Mutating a minibinder against a Bacteroidota periplasmic binding fold protein

The starting design is a helical minibinder of 63 residues: QLDYDEIMEIMLKSENWREFAQALFKKAKDPDDFEFIQLFYKEFRKLQKKRRKRRKEKKEKKQ

Its target is a type 1 periplasmic binding fold superfamily protein from Bacteroidota, possibly a single domain of it: MKTENTILKNIKKASLIALSSIALISCSDDDDAPEAINDEEVITTVIIELTPQAGGTAVTLMSKDDDGTNGPNAPVVTVENLAANTTYNGTITLLNETESPAEDITLEVEEEDDEHQFFYTVSGAISGTEYTDIDEDGNPVGITFTLSTGDAGAATLGVTLRHEPKKPNDGTTADAGGATDVEQTFSFDVE

A model of the two together, with the target as the first chain:
Amino acid sequence: MKTENTILKNIKKASLIALSSIALISCSDDDDAPEAINDEEVITTVIIELTPQAGGTAVTLMSKDDDGTNGPNAPVVTVENLAANTTYNGTITLLNETESPAEDITLEVEEEDDEHQFFYTVSGAISGTEYTDIDEDGNPVGITFTLSTGDAGAATLGVTLRHEPKKPNDGTTADAGGATDVEQTFSFDVE
Amino acid sequence: QLDYDEIMEIMLKSENWREFAQALFKKAKDPDDFEFIQLFYKEFRKLQKKRRKRRKEKKEKKQ
């Protein structure tokens, strides 16, 4: 019996069980916000969580902009330093915290994964990133990714979310086009 | 190597791909464990589409 066949067999069993036990996804939110007529997504919060593949404490990069784009204050950015010569598993979360409870905008990206892509740019002591998710057409999305560090030094990680990019593309926003939903850069140290 | 039943429990508890991936990252300690993440993506997306369809059908049957 080949390992891949065993994994596929197990996935099919799980899918069948999950379907039959579709208990109630609690959609009991009584949010009738028919008066919410804003066509634009509001993204106040960007969170990147990085977990070392070899185990250890995850680190968090966070940007909070409670004022929105027109406020007098810059976003509050919180970073943690990364370890040198380490590969991390990354996830990104986008929130609208002007609502209570906060709206998880990342869910919209997941649901429309063929119409969205995150683009990661790096400088300094980060050696690279790689996508670890795919959309329904087999193209990258970027809700999950890997990030590898080099020798100690200063580093940046930039993230840009594009809506309706050309997919596939060469991994750059210039080739992908589309409209920018959010853009944030984090500065930190690798040590 | 991660246990099949444990992976399925995590999948059923997770409301979205990100939650599923994060829960796996906490349990996996071997690079080979991460080879499975893309294999589960397609199954997780199918589950999410069915969850959305059931929510929509319940809304339409709300008389």

The binder's second helix lies across the target's strands at Thr91 and Thr144, while its third runs along acidic loops around the target's Asp113 and Glu136. All structures and effects on binding here are a prediction model's presumably reasonable guesses, not measurements. Each round mutates the template, the best design so far, and is judged against it.

Round 1. Glutamine in place of both Asn16 and Glu43 ranks far worse. Asn16, in a binder loop, rests against the target's Leu107, while Glu43, in the third helix, has no lasting partner. The variant cannot be placed reliably, and neither mutation can be blamed alone.

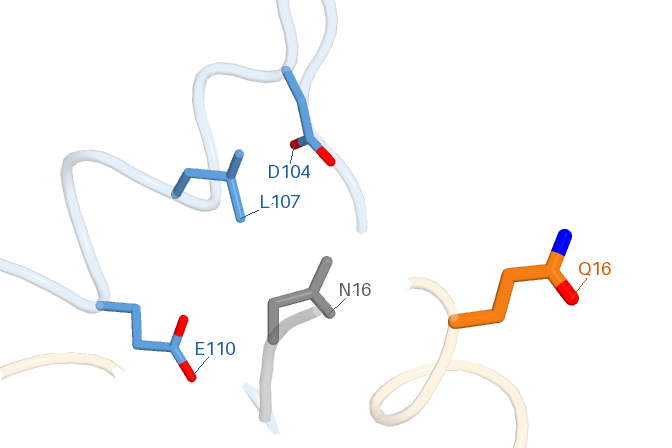
Glutamine in place of Asn16, overlaid on the earlier pose near the target's Leu107 and Glu110, with the old side chain gray, the new orange and target residues blue. The close-ups each come from a single predicted structure, whose polar contacts are dashed; the text goes by what most predictions agree on, which may be fewer bonds.

Round 2. Serine in place of Asn16 ranks about the same, so the template stands. Serine only grazes the target's Leu107 and Glu110, and the binder's Phe25 gains contact with the target's Thr144. The asparagine appears dispensable.

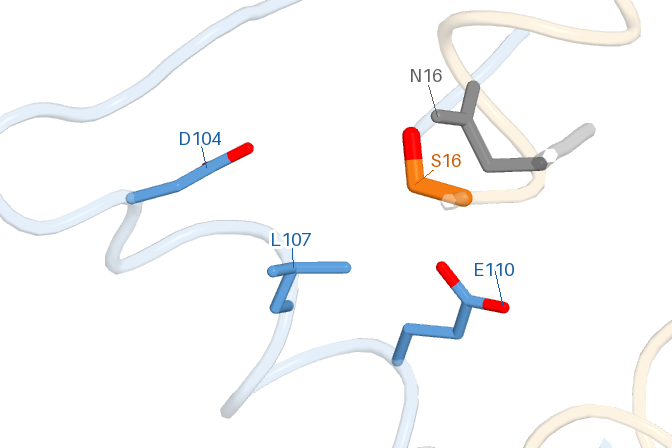
Serine in place of Asn16, near the target's Asp104, Leu107 and Glu110.

Round 3. With serine in place of Asp30, the predicted effect is neutral, and the template is unchanged. This loop position goes from having no regular partner to brushing the target's Gln53, and its charge seems to matter little.

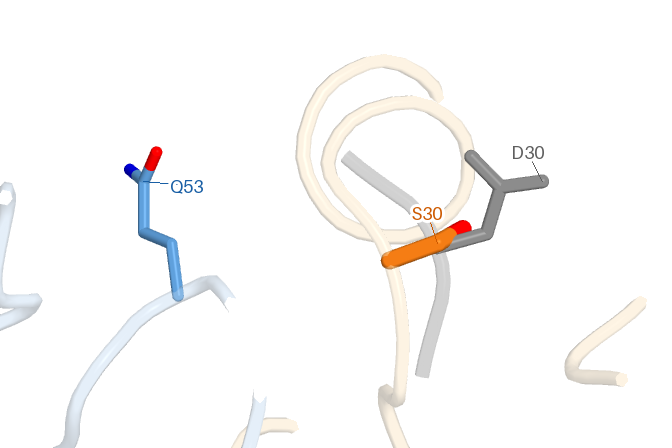
Serine in place of Asp30, near the target's Gln53, with the old binder overlaid on the new pose.

Round 4. Glycine in place of Tyr41 is expected to make little difference and is not kept. The third helix loses a ring that lies against the target's Asp133 and Ile134 and hydrogen-bonds to the latter's backbone. The binder's Arg45 picks up a bond to that backbone, perhaps compensating.

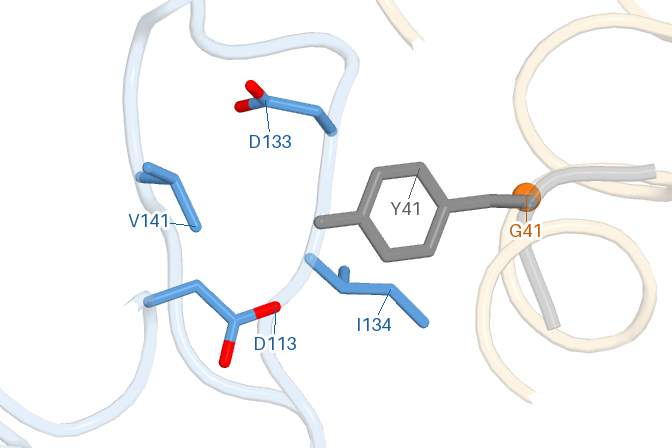
Glycine in place of Tyr41, near the target's Asp113, Asp133 and Ile134.

Round 5. Tryptophan in place of Lys50 ranks far better and gives a new template. The lysine, in the third helix, has no consistent contact, whereas the indole settles against the target's helical Ile25, plausibly burying nonpolar surface. As the binder moves, its Pro31 and Ile37 also reach the target's Gln53 and Thr132, respectively.

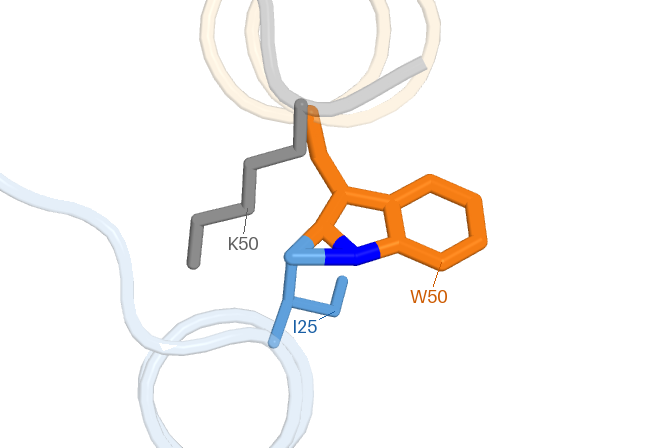
Tryptophan in place of Lys50, near the target's Ile25, with the old binder overlaid on the new pose.

Round 6. Valine in place of Arg18, together with alanine in place of Phe34, is computed to be favorable, and both enter the template. In the second helix, valine gives up hydrogen bonds to the target's Thr93 and Thr106 and a salt bridge to Asp104, but still touches Thr91. In the third, alanine trades the target's Gln53 and Asn89 for Glu130. Smaller side chains may let the helices reseat, since the binder's Gln38 gains a backbone hydrogen bond with the target's Thr132, but the credit cannot be divided.

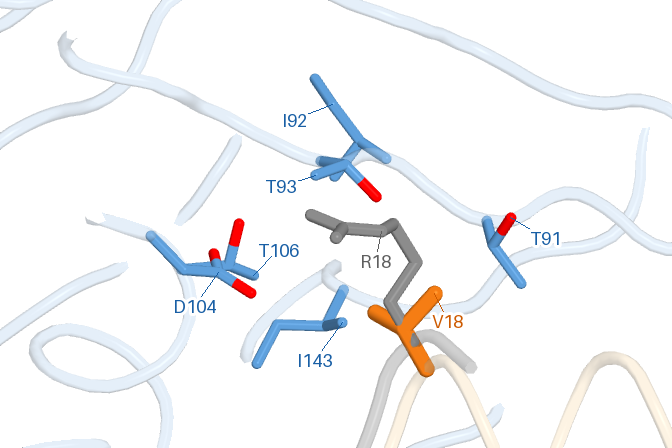
Valine in place of Arg18, near the target's Thr91, Thr93, Asp104 and Thr106.

Round 7. Arginine in place of Lys29 is expected to hurt greatly. Both loop residues only skim the target's Gln53 and Ala54, with arginine also reaching Gly55. Farther away, the binder's Ile37 and Gln38 lose interactions with the target's Thr132. The local contacts do not explain so large a penalty.

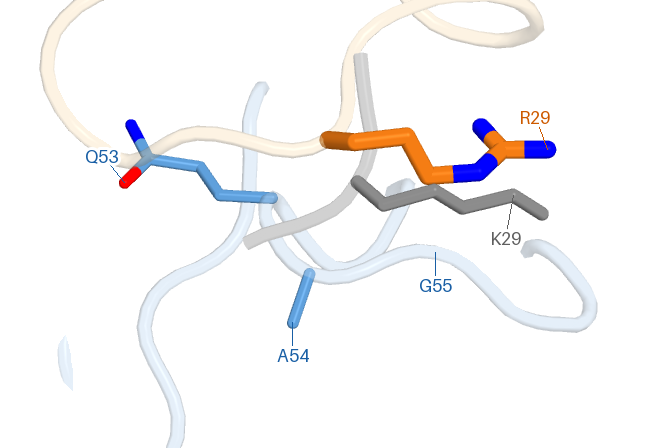
Arginine in place of Lys29, near the target's Gln53, Ala54 and Gly55.

Round 8. Glutamine in place of Arg45 ranks worse. From the third helix, arginine forms a salt bridge with the target's Asp113, bonds to the Ile134 backbone and lies along Asp135 and Glu136. Glutamine hydrogen-bonds to the target's Glu110 instead, probably a poor substitute for positive charge in this acidic patch.

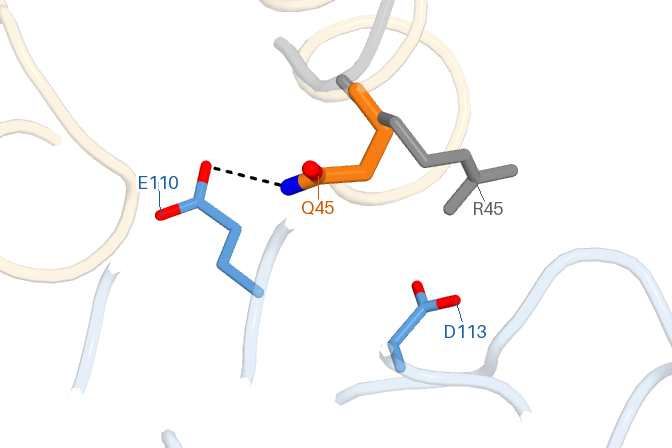
Glutamine in place of Arg45, near the target's Glu110 and Asp113, with the old binder overlaid on the new pose.

Round 9. Isoleucine in place of Lys42 leaves the ranking essentially level and is not adopted. Both side chains lean from the third helix onto the target's Ile134, so lysine's aliphatic stem may already supply what this contact needs.

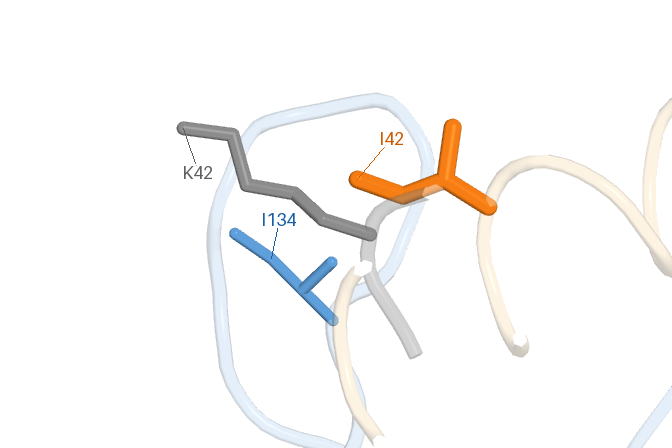
Isoleucine in place of Lys42, near the target's Ile134.

Round 10. For aspartate in place of Tyr41, the predicted effect is strongly negative. In this template the tyrosine hydrogen-bonds to the target's Asp113 and covers Asp133 and Ile134; with aspartate, no dependable binding arrangement emerges. Since glycine is tolerated on the earlier template, repulsion among carboxylates is a likelier cause than loss of the ring.

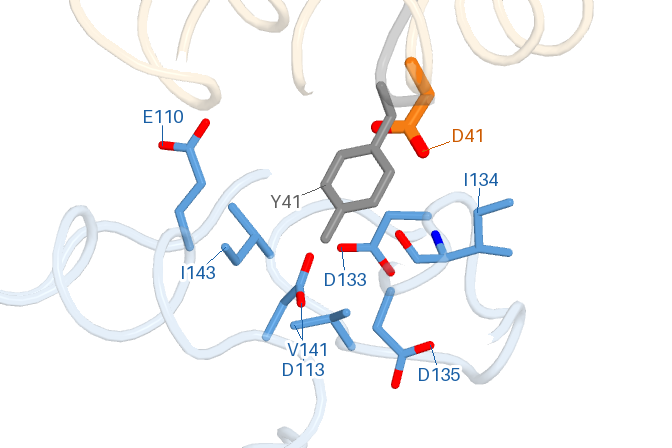
Aspartate in place of Tyr41, near the target's Asp113, Asp133, Ile134 and Asp135.

Round 11. Glutamine in place of Arg52 is computed to be highly unfavorable. This third-helix position still touches the target's Glu111, but the binder's Trp17, Gln22 and Phe25 each lose a contact. Arginine may hold the binder in position through general attraction to the nearby glutamates, though no salt bridge is evident.

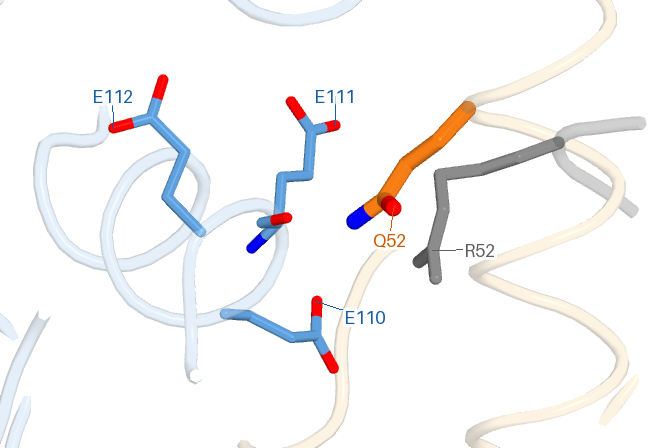
Glutamine in place of Arg52, near the target's Glu110, Glu111 and Glu112.

Round 12. Glutamate in place of Lys58 is expected to neither help nor hurt, and the template stays. A salt bridge from the end of the third helix to the target's Asp30 disappears, while the binder's Lys56 forms one with the target's Asp32, possibly offsetting it.

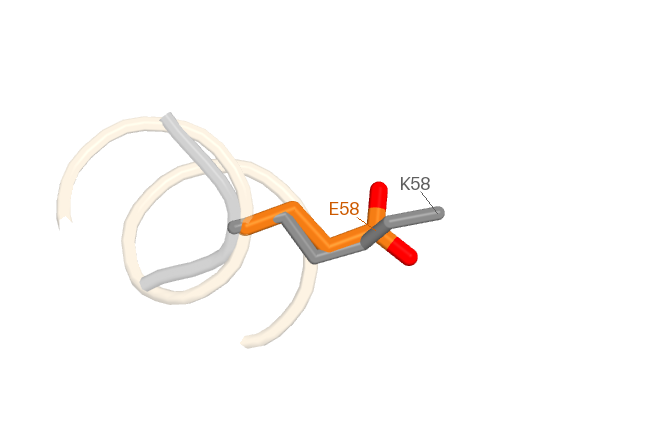
Glutamate in place of Lys58, with the old binder overlaid on the new pose and no target residue close enough to draw.

Round 13. Alanine in place of Leu12 ranks much like the template, which is retained. Neither side chain engages the target from this first-helix position, consistent with the lack of effect.

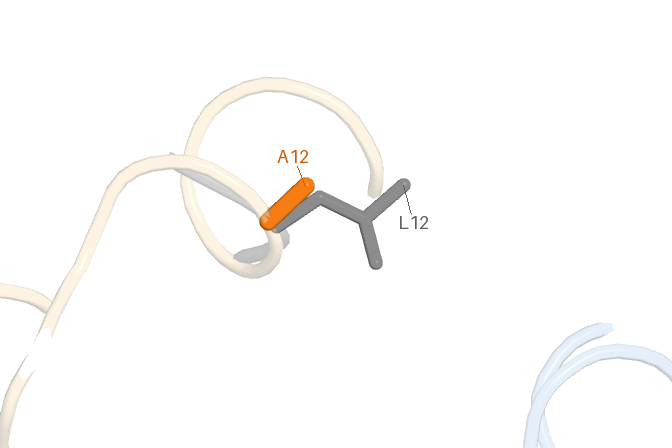
Alanine in place of Leu12, with the old binder overlaid on the new pose and no target residue near enough to show.

Round 14. Phenylalanine in place of Arg45 ranks far worse. The ring meets the target's Glu110, Asp133 and Ile134 but can replace neither the salt bridge to Asp113 nor the bond to the Ile134 backbone. As with glutamine, the missing charge is the probable problem.

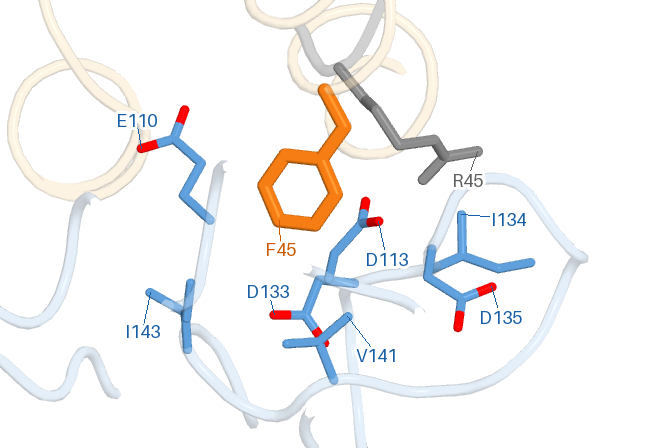
Phenylalanine in place of Arg45, near the target's Glu110, Asp113, Asp133 and Ile134, with the old binder overlaid on the new pose.

Round 15. Asparagine in place of both Phe25 and Gln48 is expected to hurt badly. In the second helix, Phe25 spans the target's Thr51, Asn89, Thr91 and Thr144; asparagine keeps only the first two, adding a hydrogen bond to Asn89. Position 48, in the third helix, retains its bond to the target's Glu110. Lost aromatic coverage is thus the likelier cause, although the mutations are not separated.

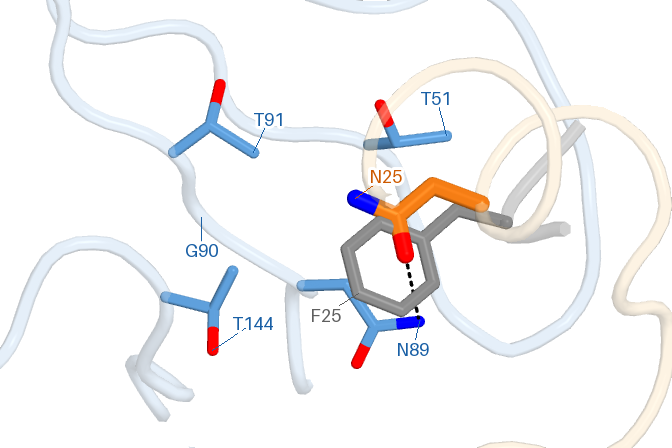
Asparagine in place of Phe25, near the target's Thr51, Asn89, Thr91 and Thr144.

Round 16. With leucine in place of Trp17, the predicted effect is positive, and the variant becomes the template. At the start of the second helix, leucine preserves the backbone hydrogen bond to the target's Glu110 and the contacts with Glu110, Ile143 and Thr144, but loses the hydrogen bond to Thr144. The smaller hydrophobe may fit more comfortably. The binder's Gln22 gains a bond to the target's Glu49, while its Ile37 and Gln38 give up interactions with the target's Thr132.

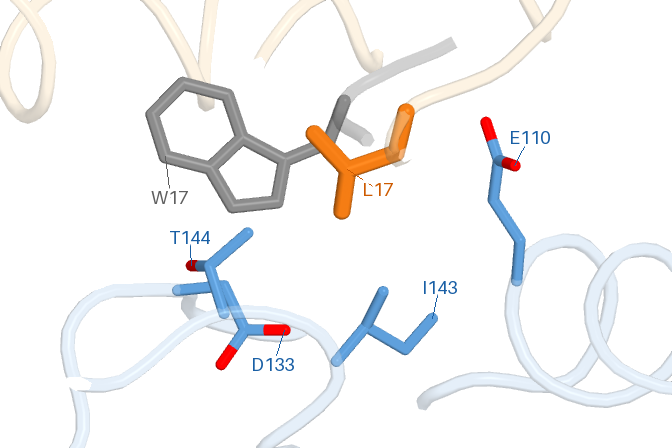
Leucine in place of Trp17, near the target's Glu110, Ile143 and Thr144.

Round 17. Tyrosine in place of Lys29 is computed to be very unfavorable. Like lysine, it makes only glancing contact around the target's Gln53, yet the binder adopts a different pose. Both tyrosine and arginine may be too bulky at the tip, though the contacts do not establish this.

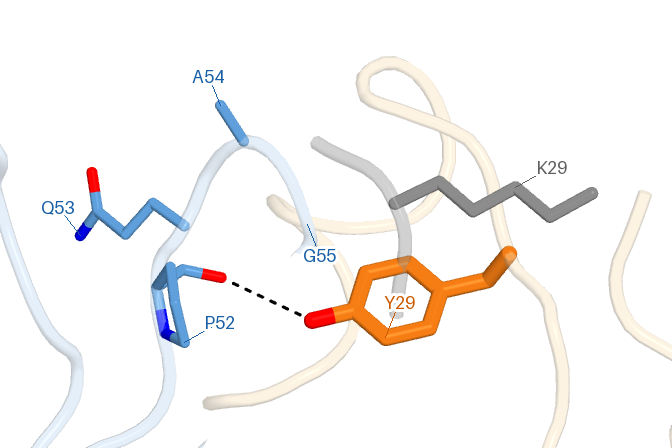
Tyrosine in place of Lys29, near the target's Pro52, Gln53, Ala54 and Gly55.

Round 18. Tyrosine in place of Gln38 ranks far worse. This third-helix position keeps its contact with the target's Thr132, reaches Thr146 and adds hydrogen bonds to Gln53 and Asn89. However, the binder's Leu17 no longer rests against the target's Glu110, suggesting that the ring nudges the binder out of its seat.

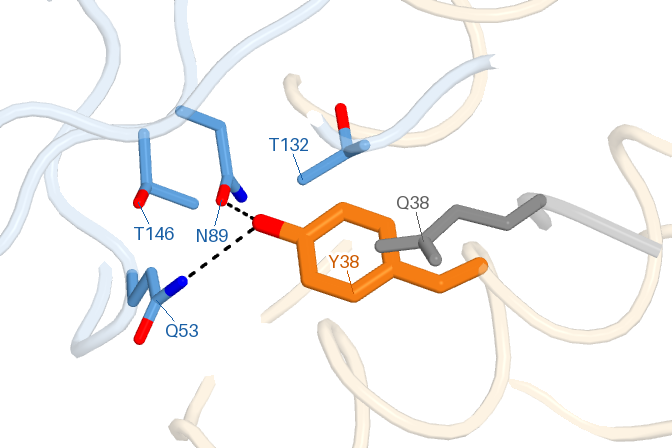
Tyrosine in place of Gln38, near the target's Gln53, Asn89, Thr132 and Thr146.

The best design is the template from round 16, carrying Leu17, Val18, Ala34 and Trp50. It ranks far better than the start, and its interface is predicted with confidence: QLDYDEIMEIMLKSENLVEFAQALFKKAKDPDDAEFIQLFYKEFRKLQKWRRKRRKEKKEKKQ

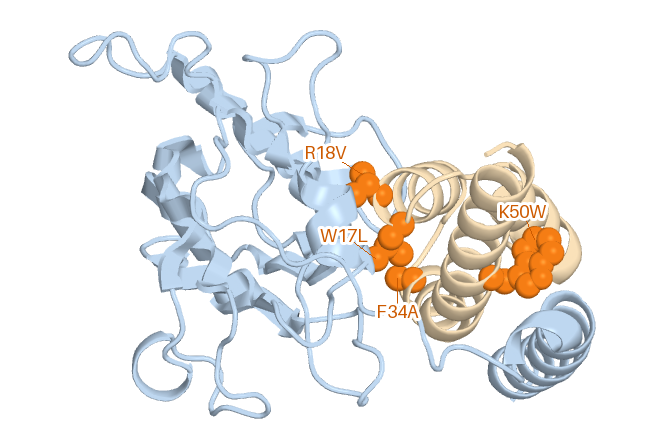
The final complex, with the target pale blue, the binder pale orange and the side chains that differ from the start as orange spheres.

Against the target's strands, the predictions favor leucine at binder position 17, beside the target's Ile143 and Thr144, and probably an aromatic ring at 25, over its Thr51 and Thr91. The binder's Gln22 adds hydrogen bonds to the target's Glu49 and Thr91, though it is never varied. Smaller residues at binder positions 18 and 34 are favored as a pair. Tryptophan at 50 brings the largest predicted gain, although it is not among the final model's main contacts.

Against the target's acidic surface, the predictions favor positive charge: the binder's Arg45 pairs with the target's Asp113 and Glu136, its untested Lys49 with the target's Asp29 and Glu136, and its Arg52 lies beside the target's Glu111. They disfavor uncharged replacements for these two arginines, negative charge at binder position 41, and bulkier substitutes for the binder's Lys29 and Gln38, even when these make additional contacts.